# Mutational analysis of a nanobody against a Verrucomicrobiota protein

The target was a soluble ligand binding domain-containing protein from Verrucomicrobiota, or possibly one domain of it. Its site combined hydrophobic helical residues with loops bearing charged side chains.

Target sequence: MCALSGCVSKSEAEAKARTAYLQGQREAELRMQQQPRVPTVTVVGNVSNPAIPWTEDLTLVKAIVAAGYRGKTDPTQIVIVRNGQGIQVDPKTLLAGEDVPLQANDVVALKQ

Starting nanobody (VHH): EVQLVESGGGLVQAGGSLRLSCVASGIALFFRIMAWYRQPPGNERDWVATIEIRKINYADSVKGRFTVSRDNAKNTLYLQMNSLEPEDTATYYCWDSLTDIWGQGTLVTVSS

Predicted structure:
């Protein structure tokens, strides 16, 4: 029997638990792996968690989602800073499905 | 502030179809992990489907009959429901995982 306040269905609990588990597992992995030897990507802007572990499969859209983008609207400007150079990414092409792979130590700047 | 408003519910005969809408305000929908849930009368809320970027996962009970889609221009999440059965009778909710905010729901009644 569920507690009265905050009671959710079994399926709701499974979905919420899966989401929370993935978020918690990612945070724990960051802490354990972030003993400065793990490559990361930094997302700058209206986000909840700017430090994202880099993997070969990490893309721009995935990084923005993982960072917990909190903006009320899509970013108006997206810049990947890589090796001291700014790479402009058109948000319209990104939303249209032309995702962009990221490299270790990239900084993703989001402007609203 | 985040607000989710579901619509499109109604009375439909078994075998019929409905499309539900969830209009979001205060969020950039494309970058959010969101879900559809349903609550049958007198029962707990059950998970229906989750959308993350372009990946959509469905509950076994609705696979092949329900389809989630998104219109980024309208900031709207859709649930297309085909081959409806009386067991699909429920109030349907959309949910934003980042904020844990729910819509007020839209009632779907499927008659024999």
């Amino acid at each position: 029997m569920c507690a009265l306040s905050g009671c959710v269905s079994k399926s709701e609990a499974e979905a919420k638990a899966r989401t929370a588990y993935l978020q918690g597992q990612r945070e724990a992995e960051l802490r354990m792996q972030q003993q400065p030897r793990v490559p990361t990507v930094t997302v700058v802007g209206n986000v909840s968690n700017p430090a994202i572990p880099w993997t070969e499969d990490l893309t721009l859209v995935k990084a923005i989602v993982a960072a917990g983008y909190r903006g009320k609207t899509d970013p108006t400007q997206i810049v990947i800073v890589r090796n001291g150079q700014g790479i402009q990414v058109d948000p319209k092409t990104l939303l249209a499905g032309e995702d962009v792979p990221l490299q270790a130590n990239d900084v993703v700047a989001l402007k609203q | 502030e985040v607000q989710l408003v579901e619509s499109g519910g109604g009375l439909v005969q078994a075998g019929g179809s409905l499309r539900l809408s969830c209009v979001a305000s205060g969020i950039a929908l494309f970058f959010r992990i969101m879900a559809w849930y349903r609550q049958p009368p007198g029962n707990e809320r059950d998970w229906v489907a989750t959308i993350e970027i372009r990946k959509i996962n469905y509950a076994d009970s609705v696979k092949g009959r329900f389809t989630v889609s998104r219109d980024n221009a309208k900031n709207t999440l859709y649930l297309q429901m085909n081959s409806l059965e009386p067991e699909d009778t429920a109030t349907y909710y959309c949910w934003d995982s980042l904020t844990d905010i729910w819509g007020q729901g839209t009632l779907v009644t499927v008659s024999s």

Numbering is sequential along each chain. Initially, binder CDR1 lay against target V61, I64, V65, L95 and the Y69–P75 loop, with further contacts from CDR2 and CDR3. All structures were computer models, and all binding effects were predicted from them, not measured. Each variant was built on and compared with the reference, the best design up to that point.

## 1. A28M+F30Y+T50Y

In CDR1, A28 rested against target Y69, T73 and D74 and formed a backbone hydrogen bond with G71, while F30 contacted target V61 and L95. T50 in CDR2 had no stable contact. The combination was predicted to be strongly detrimental to binding. No reliable pose emerged; the larger CDR1 side chains may have crowded the interface.

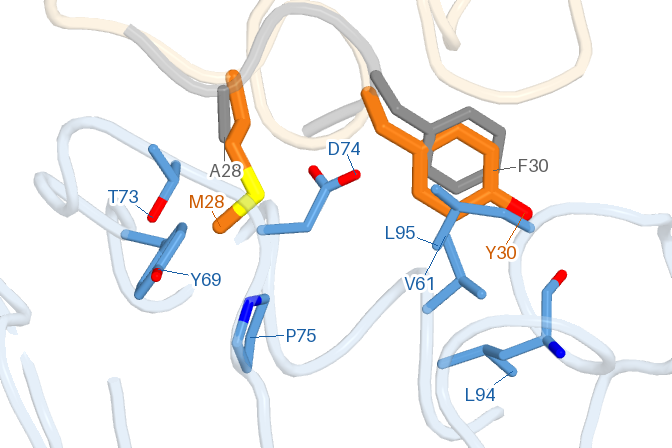
A28M+F30Y laid onto the reference pose near target V61, Y69, D74 and L95, with old side chains gray, new ones orange and target residues blue. In every panel, a dashed line is a polar contact in that particular model; the description keeps to bonds found in a majority of the models.

## 2. F30I+S97G+L98M

Binder F30 lay on target V61 and L95. In CDR3, L98 contacted target G68 and R70, whereas S97 had no consistent partner. This variant was modelled to bind far worse. It could not be placed confidently, so altered packing could not be distinguished from any flexibility added by glycine.

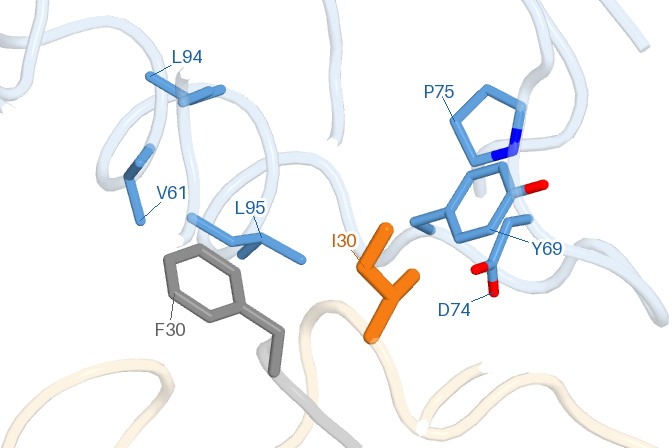
F30I near target V61, Y69, P75 and L95.

## 3. I27R+I33P+N57M

In CDR1, I27 grazed target G71 and K72, and I33 contacted target V65; N57 in CDR2 had no stable contact. With these mutations, binding was expected to weaken greatly. The pose shifted, rearranging the contacts of binder A28 and F30. Binder R27 lay against target R70, and P33 did not retain the contact with target V65. Charge repulsion and lost packing may both have contributed.

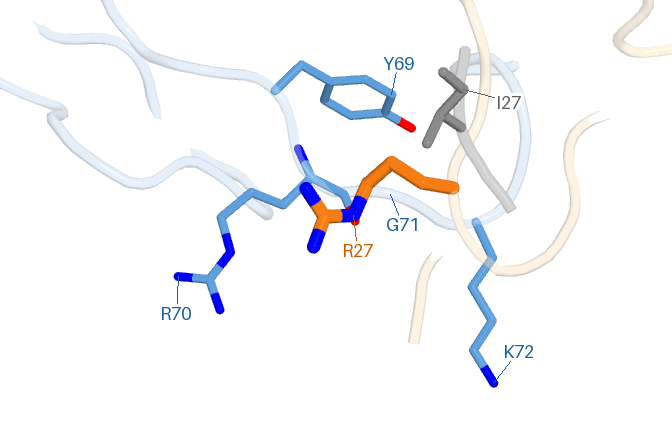
I27R beside target Y69, R70, G71 and K72.

## 4. F30L+L98M

Binder F30, on target V61 and L95, and binder L98, on target G68 and R70, received other hydrophobic side chains. Predicted affinity fell sharply as a result. No dependable pose was found, suggesting that shape mattered beyond hydrophobicity at one or both positions.

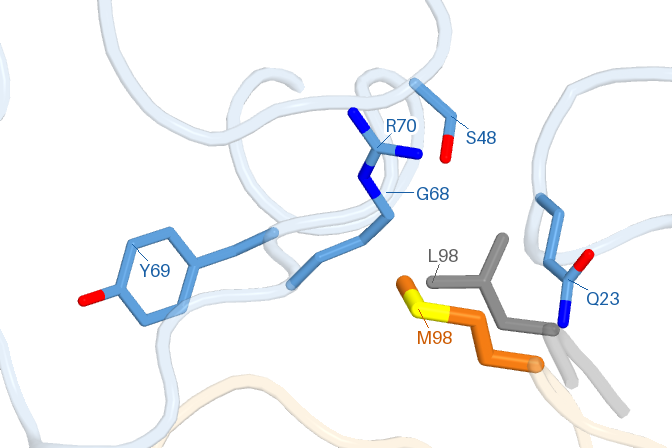
L98M near target S48, G68, Y69 and R70.

## 5. A28P+T50S

Binder A28 shared a backbone hydrogen bond with target G71, while binder T50 had no lasting contact. In the presence of these mutations, modelled binding appeared greatly diminished. The pose was unresolved. Proline lacks an amide hydrogen and restricts the backbone, so it may have disturbed the pairing with the target loop.

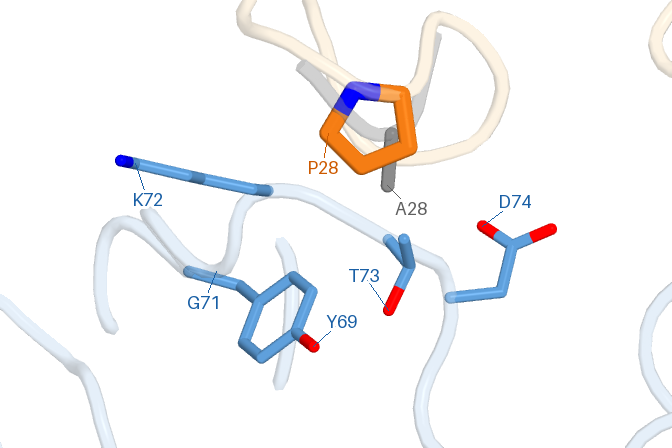
A28P beside target Y69, G71, T73 and D74.

## 6. I27V+S97T+D100G

Binder I27 brushed target G71 and K72; neither S97 nor D100 in CDR3 engaged the target steadily. Relative to the reference, still the starting design, the set was predicted to impair binding. The pose shifted, but V27 kept the same marginal contacts and the CDR3 replacements gained none. The contacts did not explain the decline.

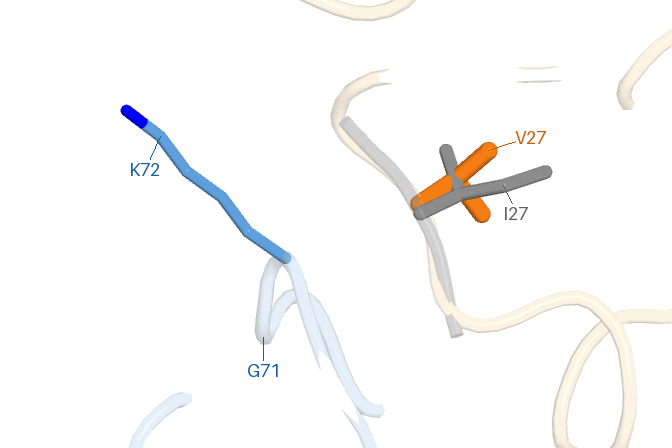
I27V beside target G71 and K72.

## 7. G26E+T99D

G26 in CDR1 lightly touched target G71 and K72, and T99 in CDR3 grazed target R70. This variant was computed to bind better and became the reference. In a shifted pose, binder E26 formed a salt bridge with target K72, as did binder D99 with target R70. Complementing the loop's positive charges probably helped, although neither mutation was tested alone.

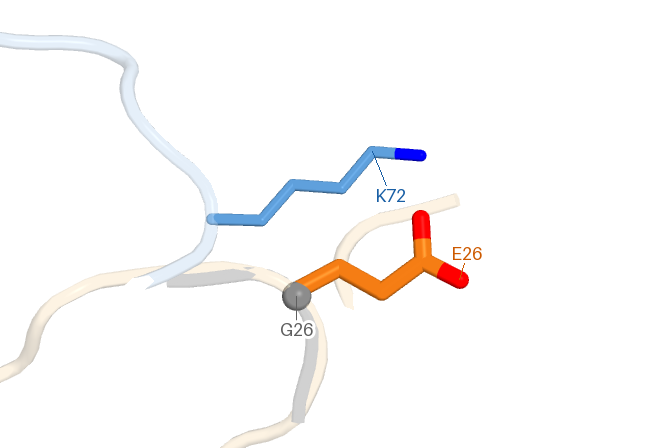
G26E beside target K72.

## 8. A28S+L98V

Binder A28 sat against target Y69, G71, T73 and D74, and binder L98 against target G68 and R70. With both replaced, binding was expected to weaken substantially. S28 preserved the alanine's contacts and added a hydrogen bond to target D74, whereas V98 only skimmed target R70. The shorter valine's lost packing was a plausible cause, but the pair did not isolate it.

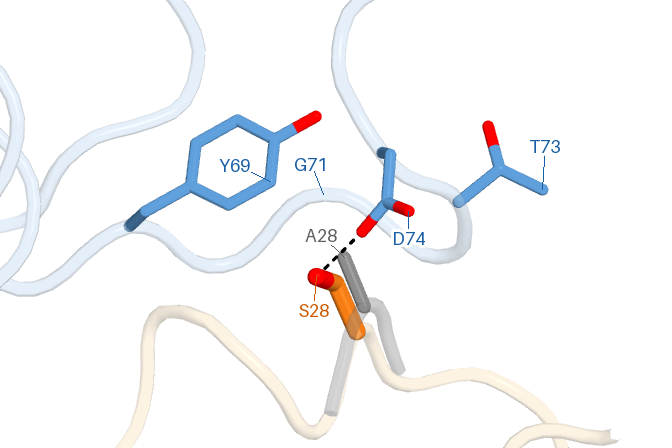
A28S near target Y69, G71, T73 and D74, with the old binder laid onto the new pose.

## 9. F30M+I53V+S97R

Binder F30 contacted target V61 and L95, I53 in CDR2 covered target V61, K62 and V65, and binder S97 had no stable partner. Predicted affinity increased, and all three mutations were carried forward.

M30 lay against target D74, P91 and L95, V53 retained only target V61, and R97 remained unengaged. Binder F31 exchanged target V65 and L95 for L94, binder R54 reached target L95, and binder A28 lost target Y69. Flexible, unbranched methionine may have fitted where tyrosine, isoleucine and leucine had not, although its own contribution was unknown.

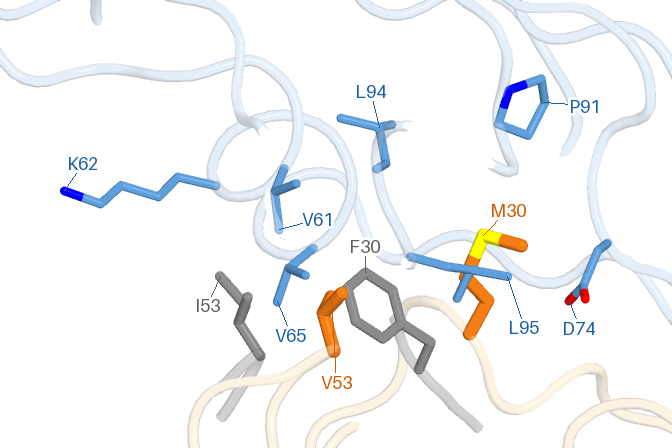
F30M+I53V near target V61, V65, D74, P91 and L95.

## 10. I27D+R32K+R54M

In CDR1, I27 grazed target G71 and K72, and R32 lay near the like-charged target R70. R54 in CDR2 contacted target L95. With these mutations present, modelled binding appeared much diminished. D27 rested on target R70, K32 brushed target Y69, and M54 met target L95 and G97. These contacts offered no clear explanation for so large a loss.

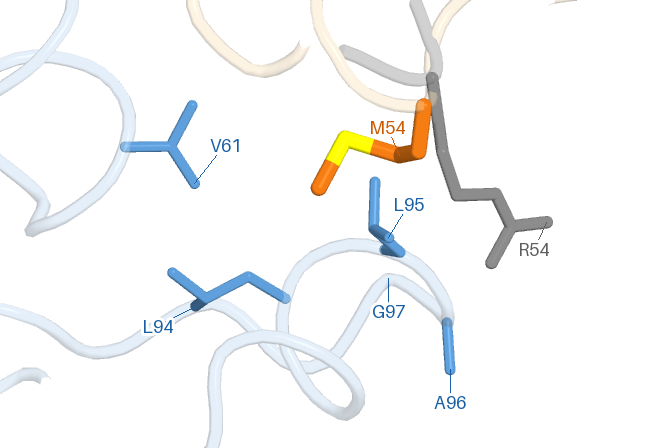
R54M near target V61, L94, L95 and G97.

## 11. E26Y+I33R+E52D

Binder E26 formed the salt bridge with target K72. Binder I33 rested on target V65, which E52 in CDR2 also grazed. The combination was predicted to be highly detrimental to binding. Y26 only brushed target K72, R33 had no stable contact, and D52 remained marginal. Losing the salt bridge and hydrophobic packing probably outweighed a regained hydrogen bond from binder R32 to the target Y69 backbone.

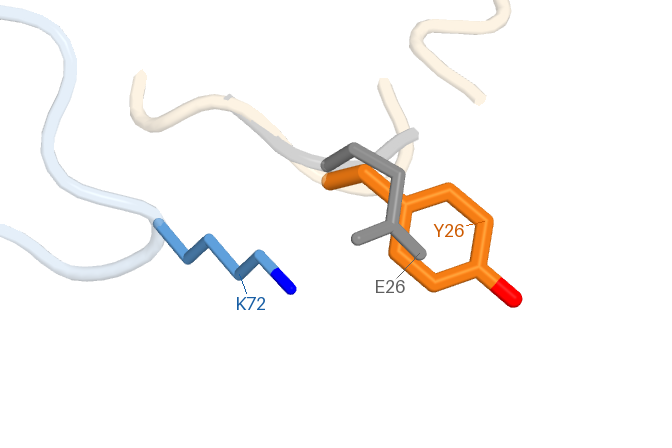
E26Y beside target K72.

## 12. E26D+L98Y

Binder E26 paired with target K72, and binder L98 lay on target G68 and R70. This variant was modelled to bind worse. D26 scarcely reached target K72, Y98 settled on target S48, A67 and G68, and binder D99 lost its salt bridge to target R70. New contacts from binder I27 and R32 apparently did not compensate. Position 26 may have needed glutamate's length as well as its charge.

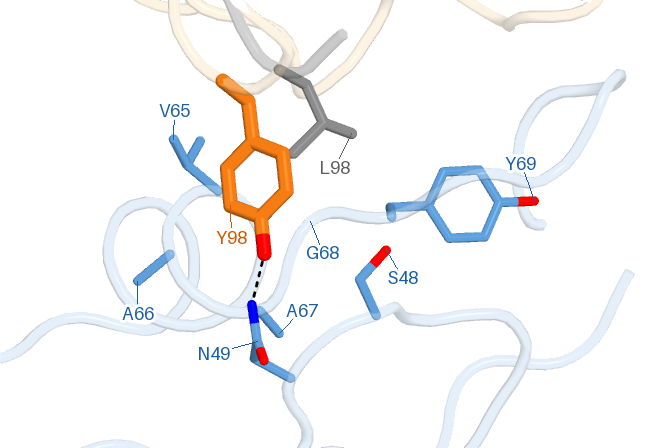
L98Y near target S48, A67, G68 and Y69.

## 13. E26V+L29Y+F31L

Within CDR1, E26 paired with target K72, L29 grazed target D74, and F31 nestled among target I64, Y69, P75, I78 and L94. With these replacements, binding was expected to weaken severely. No trustworthy pose was obtained. Removing the acidic group and the aromatic ring plausibly cost both charge pairing and hydrophobic packing.

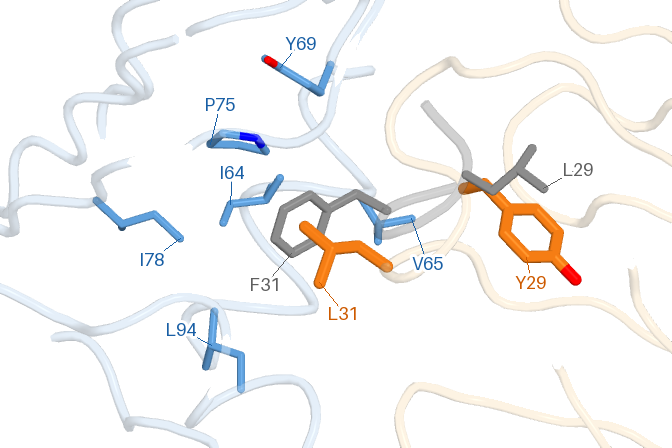
L29Y+F31L near target I64, Y69, P75, I78 and L94.

## 14. A28Y+F31I+R54W

Binder A28 adjoined target G71, T73 and D74, binder F31 occupied the hydrophobic patch around target I64, and binder R54 touched target L95. Computed affinity dropped steeply as a result of the mutations. The binding geometry was uncertain; crowding at position 28 and poorer filling at position 31 were possible causes.

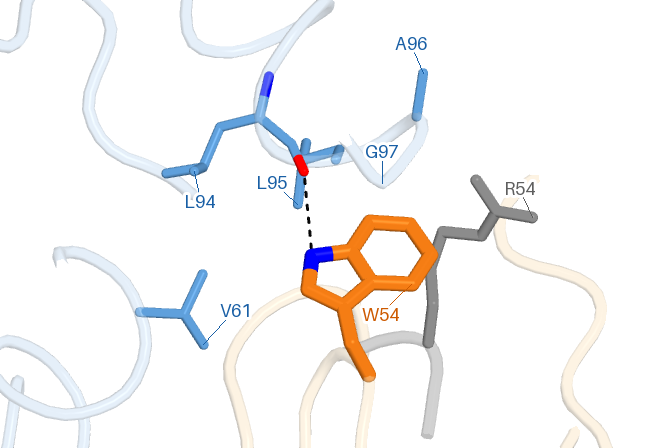
R54W near target V61, L94, L95 and G97.

## 15. A28F+L98R

Binder A28 fitted against target G71, T73 and D74, and binder L98 against target G68 and R70. In the presence of this pair, predicted binding appeared greatly reduced. Modelling gave no convincing pose. Phenylalanine may have been too bulky for the loop, and arginine may have been repelled by target R70.

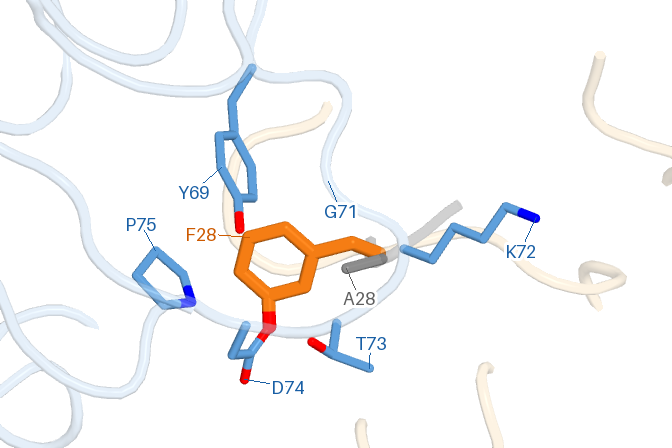
A28F beside target Y69, G71, T73 and D74.

## 16. A28S+L29I+I56T

Binder A28 contacted target G71, T73 and D74, binder L29 brushed target D74, and I56 in CDR2 had no steady partner. The set was predicted to benefit binding and became the reference.

S28 kept the loop contacts and added a hydrogen bond to target D74; I29 and T56 made no stable contacts. Binder F31 regained target L95, while binder R54 moved its packing from target L95 to V61. The small hydroxyl group may have helped, though it was not tested alone. Its acceptance here also pointed to L98V as the likelier liability in variant 8.

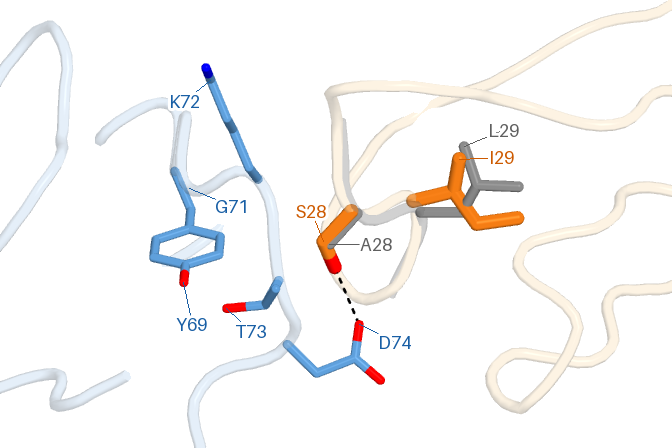
A28S+L29I beside target G71, K72, T73 and D74.

## 17. S28H+M30Y+F31V

In CDR1, S28 hydrogen-bonded to target G71 and D74, M30 contacted target D74 and L95, and F31 lay among target I64, P75, L94 and L95. This variant was computed to bind far worse. It had no reliable pose, consistent with earlier variants that placed a large residue at position 28, put tyrosine at 30 or removed the ring at 31.

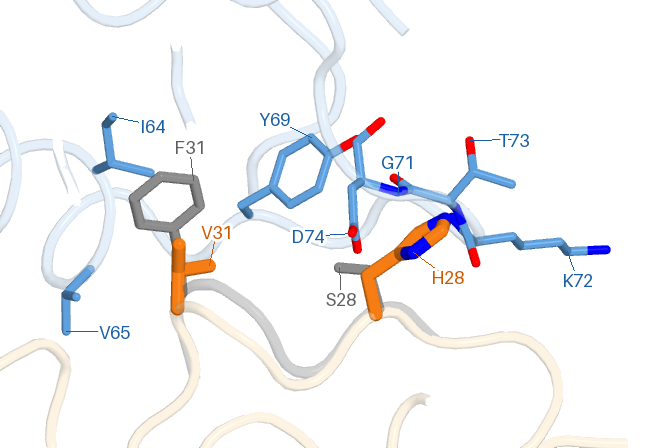
S28H+F31V laid onto the reference pose near target I64, V65, Y69, G71 and D74.

## Final design and interface preferences

The best design was variant 16, which carried G26E+A28S+L29I+F30M+I53V+I56T+S97R+T99D. It was predicted to bind far better than the starting nanobody, and its interface was modelled with confidence.

Final sequence: EVQLVESGGGLVQAGGSLRLSCVASEISIMFRIMAWYRQPPGNERDWVATIEVRKTNYADSVKGRFTVSRDNAKNTLYLQMNSLEPEDTATYYCWDRLDDIWGQGTLVTVSS

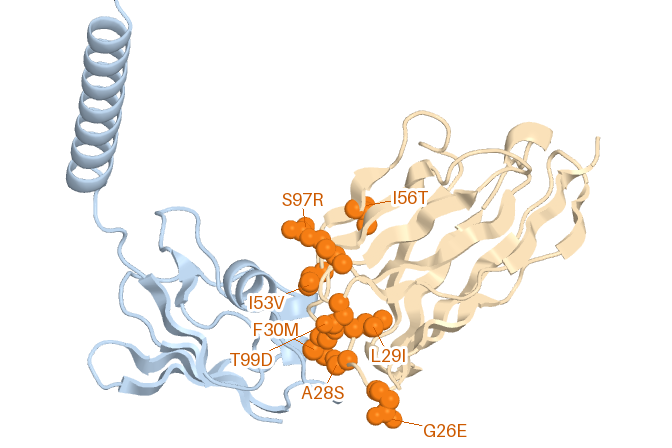
The final complex, with the target pale blue, the binder pale orange and side chains that differ from the start shown as orange spheres.

The predictions favored a hydrophobic core supplied mainly by CDR1. Aromatic F31 sat among target I64, P75, L94 and L95, flexible M30 lay against target D74 and L95, and aliphatic I33 covered target V65. In CDR2, V53 and R54 contacted target V61, and R54 also hydrogen-bonded to the backbone of target L94 and G97.

Along the target's charged loop, the models preferred a small residue at binder position 28, where serine paired with the target G71 backbone and the D74 side chain. They also favored glutamate at binder position 26 for target K72, aspartate at 99 for target R70, and leucine at 98 against target G68 and R70.

Because mutations were always combined, these individual preferences remained inferences. On that basis, the predictions argued against large residues or proline at binder position 28, tyrosine or branched aliphatic residues at 30, smaller aliphatic residues at 31, replacing E26, I27, I33 or L98, and adding positive charge at binder positions 27 or 98 beside target R70.